# Reading an antibody interface through its replacements

The starting design is an antibody Fv that sits across the strands of a DUF1573 domain-containing protein from Cytophagales.

Target: MKKLILIFAMAFTAFAVQAQNETEKATTEKEEVKGPVITFDETEKDFGEITQGTKVEHTFKFTNTGTEVLRISNVAATCGCTVPKWPKEPVAPGKTGEIKVSFNSAGKMGKQRSVVRIYSNASEPIEKVTLISNVTKSGK

Starting design: VH: QVQLVQSGAEVKKPGASVKVSCKASGYTFTKYSINWVRQAPGQGLEWMGEINPKSGNAYYDEKFQGRVTMTRDTSISTAYMELSRLRSDDTAVYYCARPESKHEMDFAYWGQGTTVTVSS VL: DIQMTQSPSFLSASVGDRVTITCRASQSIFDLLAWYQQKPEKAPKRLIYKASTLQSGVPSRFSGSGSGTEFTLTISSLQPEDFATYYCQQGWDTPLTFGQGTKLEIK

Binder residues are marked HC (heavy chain) or LC (light chain) and numbered sequentially along each chain; unmarked residues belong to the target. HC CDR2 lies over Glu44 and Arg113, HC CDR3 reaches Val115, Glu127 and Lys128, and the LC loops gather around Arg117 and Thr78. Every structure and outcome here comes from computer prediction, with nothing measured in a lab.

## Trial 1: LC W92F + LC D93E

Q: LC Trp92 rests against Thr78 and Arg117, hydrogen bonding to the latter through its backbone, while LC Asp93 touches Thr78. What do two conservative replacements do?

A: Predicted binding is much weaker, and the variant has no reliable placement on the target. Either replacement could be responsible.

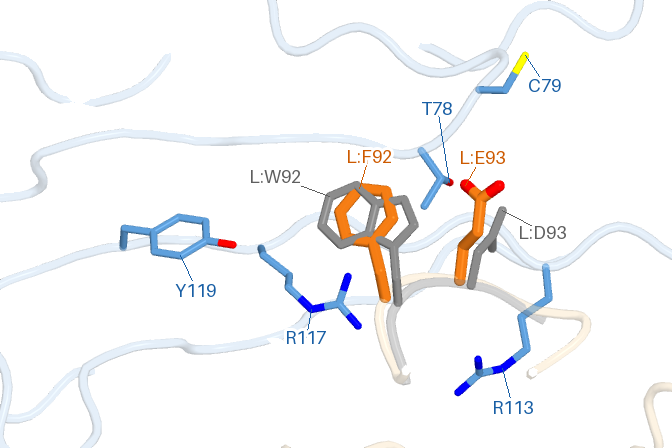
LC W92F + LC D93E near Thr78 and Arg117, with old side chains gray, new ones orange and target residues blue. The close-ups each come from a single predicted structure, whose polar contacts are dashed; the description keeps to bonds found in a majority of the models.

## Trial 2: HC S55T + LC L32V

Q: HC Ser55 grazes Glu44, and LC Leu32 leans on Arg117. How do beta-branched side chains fare here?

A: The pair ranks worse. Its binding geometry is uncertain, so contacts cannot explain why.

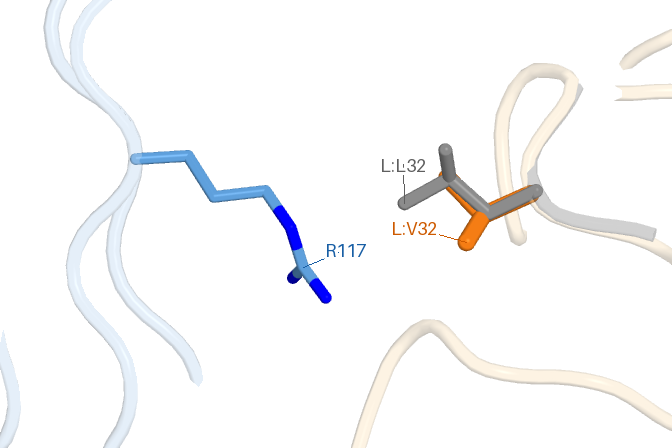
LC L32V beside Arg117.

## Trial 3: HC N52R

Q: HC Asn52 hydrogen bonds to Glu44. What if arginine faces that acid?

A: The modelled interface deteriorates sharply, leaving no dependable pose. Despite its complementary charge, arginine is probably too long for this spot.

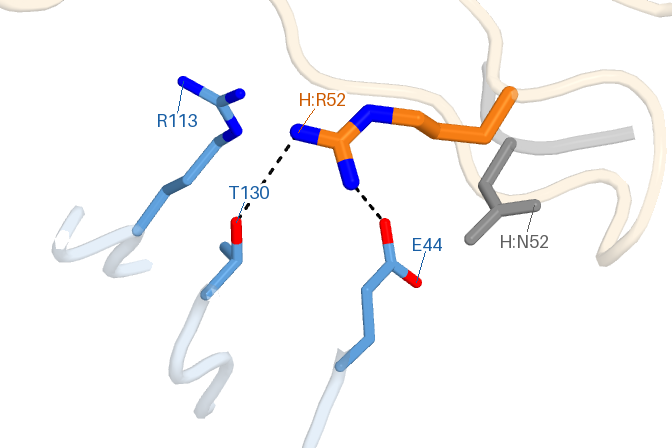
HC N52R with Glu44, Arg113 and Thr130.

## Trial 4: LC W92N

Q: LC Trp92 covers Thr78 and Arg117. What happens with a small, polar asparagine?

A: The variant is expected to be a much weaker binder and cannot be placed with confidence. The broad indole likely supplies packing that an amide cannot.

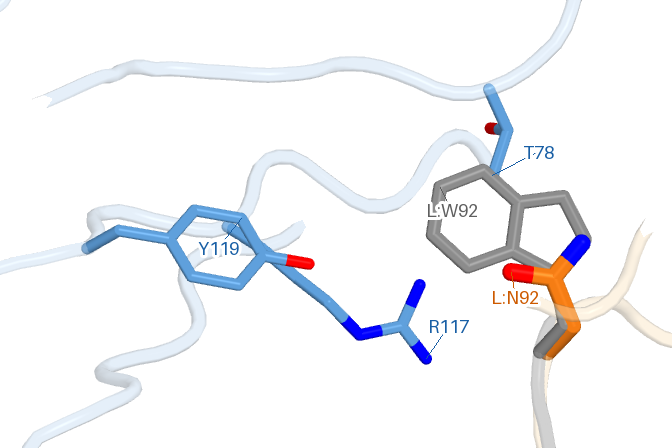
LC W92N overlaid on the earlier design's pose, near Thr78, Arg117 and Tyr119.

## Trial 5: HC N57K + LC W92D

Q: HC Asn57 hydrogen bonds to Glu44, and LC Trp92 lies against Arg117. What if each partner is offered an opposite charge?

A: This is predicted to be strongly deleterious, and no clear pose emerges. Losing the indole may suffice, as in trial 4, so the lysine's effect is unknown.

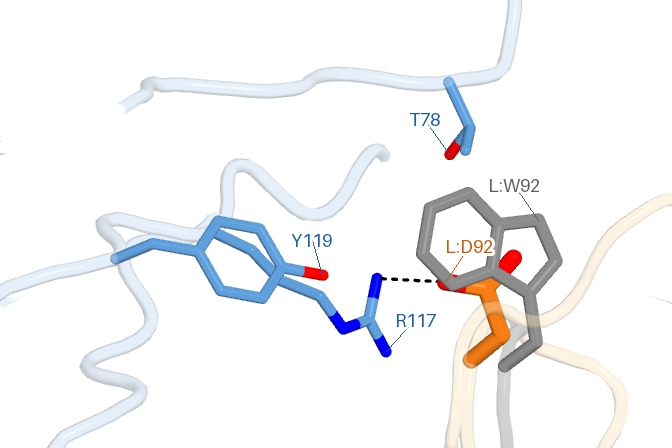
LC W92D near Thr78, Arg117 and Tyr119.

## Trial 6: HC E50R

Q: HC Glu50 forms a salt bridge with Arg113. What does reversing its charge do?

A: The design ranks far worse, without a trustworthy pose. An attraction has probably become a repulsion between two arginines.

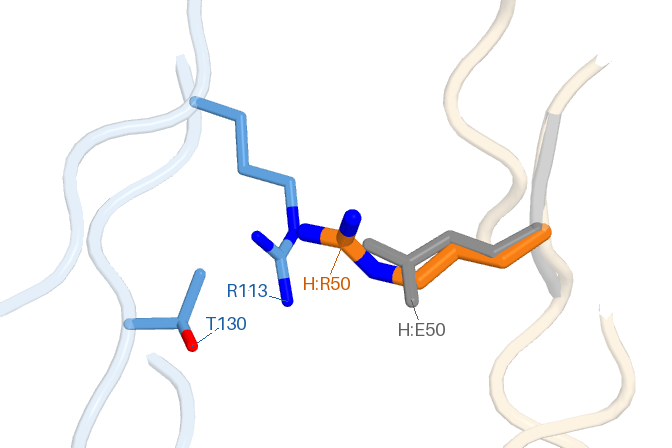
HC E50R overlaid on the earlier design's pose, with Arg113 and Thr130.

## Trial 7: LC L32Y + LC T94Q

Q: LC Leu32 contacts Arg117, while LC Thr94 only brushes Arg113. What comes of larger, polar side chains?

A: The pair is predicted to be neutral, so the starting design remains the incumbent. LC Tyr32 keeps the Arg117 contact and hydrogen bonds to Tyr119, while LC Gln94 hardly reaches Arg113. An extra hydrogen bond need not pay, perhaps because its partners must give up water.

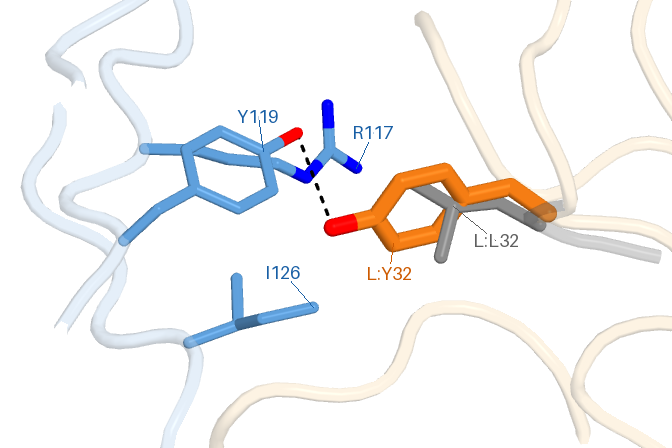
LC L32Y among Arg117, Tyr119 and Ile126.

## Trial 8: HC H103N + HC M105Y

Q: HC His103 touches Glu124 and hydrogen bonds to Glu127; HC Met105 sits on Val115 and Lys128. What if the first shrinks and the second grows?

A: Predicted binding is about the same, and the incumbent stays. HC Asn103 touches Glu127 and bonds to the Ile126 backbone. HC Tyr105 keeps methionine's partners and adds a hydrogen bond to Arg113. Both replacements could be neutral, or they could cancel.

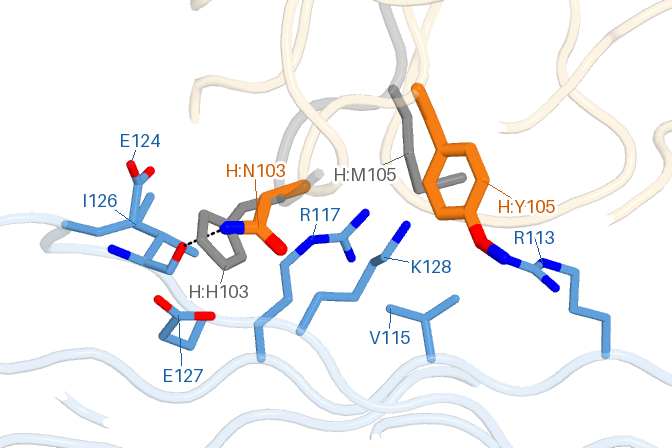
HC H103N + HC M105Y with Arg113, Val115, Ile126, Glu127 and Lys128.

## Trial 9: HC H103N

Q: HC His103 lies against Glu124 and Glu127. What does asparagine do alone?

A: The modelled interface improves greatly, making this the new incumbent. HC Asn103 hydrogen bonds to Glu127 and to the backbones of Ile126 and Lys128. Its compact amide, both donor and acceptor, seems suited to this strand. By comparison, HC M105Y apparently cancels the gain in trial 8.

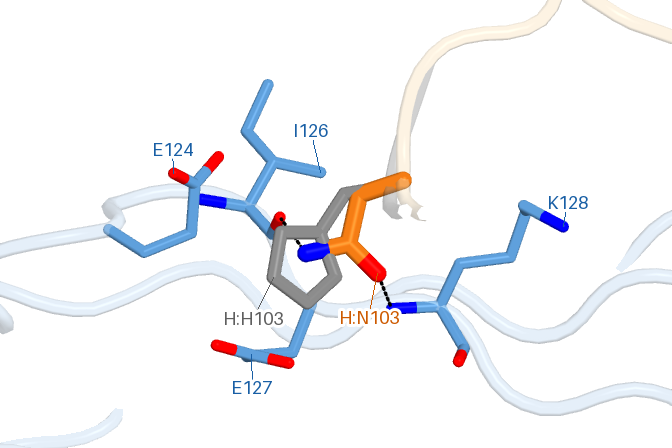
HC H103N beside Glu124, Ile126, Glu127 and Lys128.

## Trial 10: HC N52H

Q: HC Asn52 bonds to Glu44. How does histidine, another potential donor, compare?

A: Predicted binding is far weaker. HC His52 merely skims Arg113, and HC Ser55 and HC Asn57 also lose their bonds to Glu44, as does HC Asn103 to Ile126. New contacts with Lys111, Lys128 and Tyr119 do not compensate. The ring may dislodge the whole loop from Glu44.

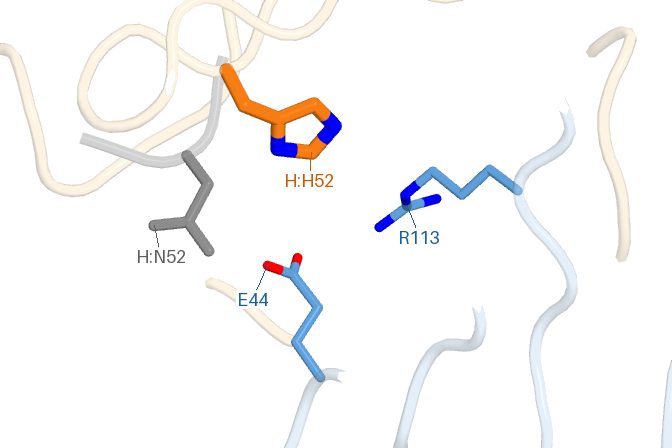
HC N52H with Glu44 and Arg113.

## Trial 11: HC E50Q + LC T94Q

Q: HC Glu50 pairs with Arg113, against which LC Thr94 now packs. What if both become glutamine?

A: The result ranks far worse. LC Gln94 hydrogen bonds to Arg113, but HC Gln50 scarcely meets it. The lost salt bridge is the likelier cause, though neither replacement is tested alone.

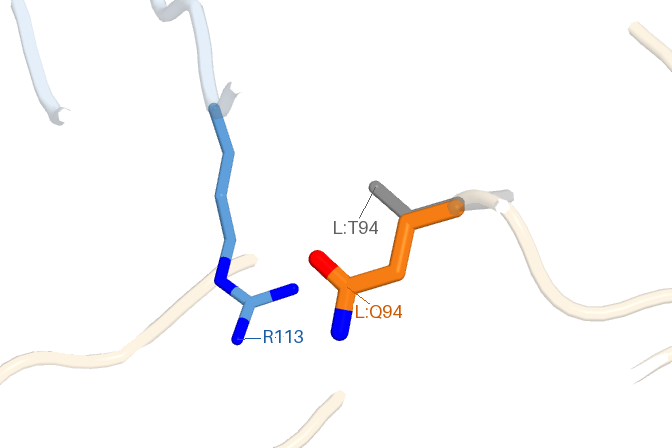
LC T94Q beside Arg113.

## Trial 12: HC E50T + HC Y59F

Q: HC Glu50 bridges to Arg113, and HC Tyr59 lies along Lys111, Gln112 and Arg113. How do threonine and phenylalanine fare?

A: They are predicted to be strongly deleterious, with no convincing pose. Removing the acid again fits the outcome, but the missing tyrosine hydroxyl may contribute.

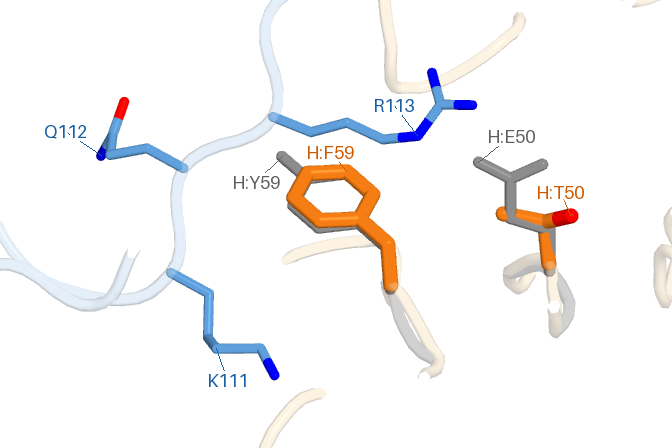
HC E50T + HC Y59F overlaid on the earlier design's pose, by Lys111, Gln112 and Arg113.

## Trial 13: HC S33D + HC K102P

Q: HC Ser33 makes no consistent target contact, and HC Lys102 just reaches Lys128. What do an acid and a proline bring?

A: This variant is expected to be a stronger binder and becomes the incumbent. HC Asp33 adds a second salt bridge to Arg113, while HC Pro102 touches Lys128 only lightly. The bridge may explain the gain, although proline could also stiffen the loop or relieve repulsion between lysines.

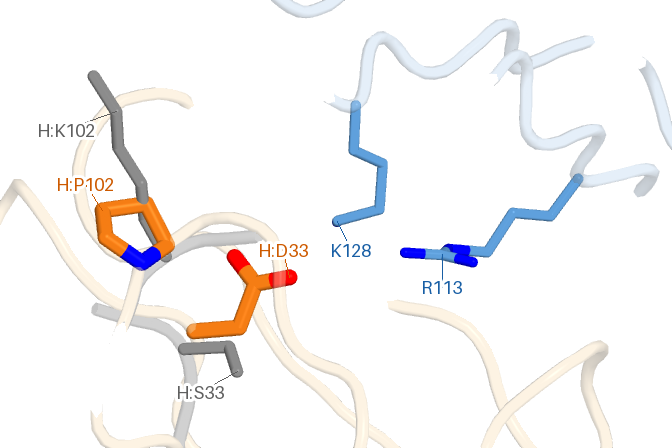
HC S33D + HC K102P with Arg113 and Lys128.

## Trial 14: LC L32F + LC T94E

Q: LC Leu32 rests on Arg117 and LC Thr94 on Arg113. What follows from a ring and an acid, respectively?

A: The pair is predicted to be beneficial and is carried forward. LC Phe32 stays against Arg117, and LC Glu94 gives Arg113 a third salt bridge, although HC Asn103 loses its packing on Ile126. Both added charge and a flat ring against arginine could help.

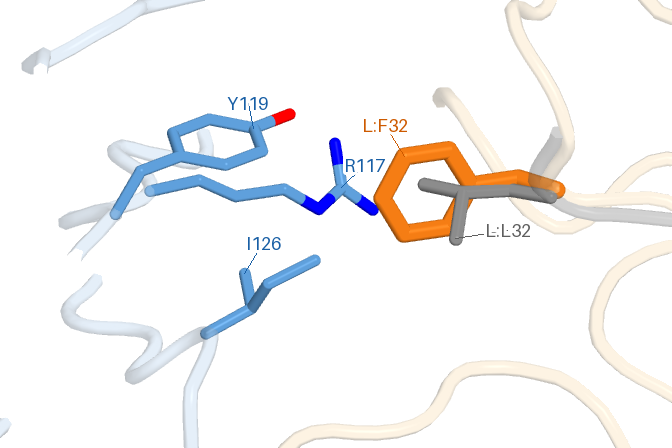
LC L32F near Arg117, Tyr119 and Ile126.

## Trial 15: LC F32W + LC W92F

Q: LC Phe32 and LC Trp92 both press on Arg117. What if the rings trade places?

A: The modelled interface deteriorates, so the incumbent stands. LC Trp32 contacts Arg117 and Ile126, and HC Asn57 gains Ile132. LC Phe92 touches Thr78 and keeps the backbone bond to Arg117, but no longer packs against that arginine, which may account for the decline.

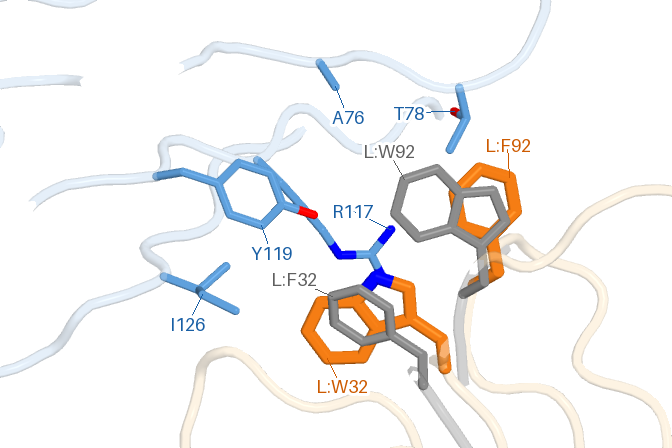
LC F32W + LC W92F with Thr78, Arg117 and Ile126.

## The final design and what the target wants

The best design, from trial 14, carries HC S33D + HC K102P + HC H103N + LC L32F + LC T94E. It ranks far better than the start, and its interface is predicted with confidence.

Final design: VH: QVQLVQSGAEVKKPGASVKVSCKASGYTFTKYDINWVRQAPGQGLEWMGEINPKSGNAYYDEKFQGRVTMTRDTSISTAYMELSRLRSDDTAVYYCARPESPNEMDFAYWGQGTTVTVSS VL: DIQMTQSPSFLSASVGDRVTITCRASQSIFDFLAWYQQKPEKAPKRLIYKASTLQSGVPSRFSGSGSGTEFTLTISSLQPEDFATYYCQQGWDEPLTFGQGTKLEIK

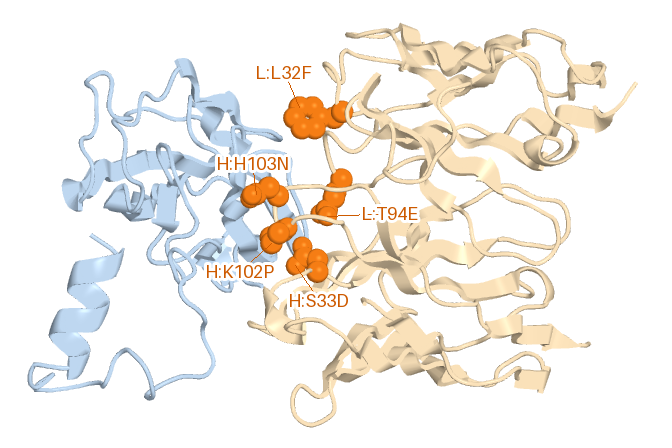
The final complex, with the target pale blue, the binder pale orange and side chains that differ from the start as orange spheres.

The predictions favor acids around Arg113: HC Glu50, joined by HC Asp33 and LC Glu94, though each addition arrives with another replacement. At Arg117 they favor aromatic packing from LC Trp92 and, less certainly, LC Phe32, alongside backbone hydrogen bonds from LC Gly91 and LC Trp92.

Elsewhere they prefer small polar side chains: HC Asn52 at Glu44, supported by HC Ser55 and HC Asn57, and HC Asn103 against the Lys128 backbone, the only gain traced to a single replacement. HC Tyr59 and HC Met105 supply further packing.

For stronger predicted binding, avoid removing the acid at HC 50, enlarging HC 52, replacing LC Trp92, or pairing HC Tyr105 with HC Asn103.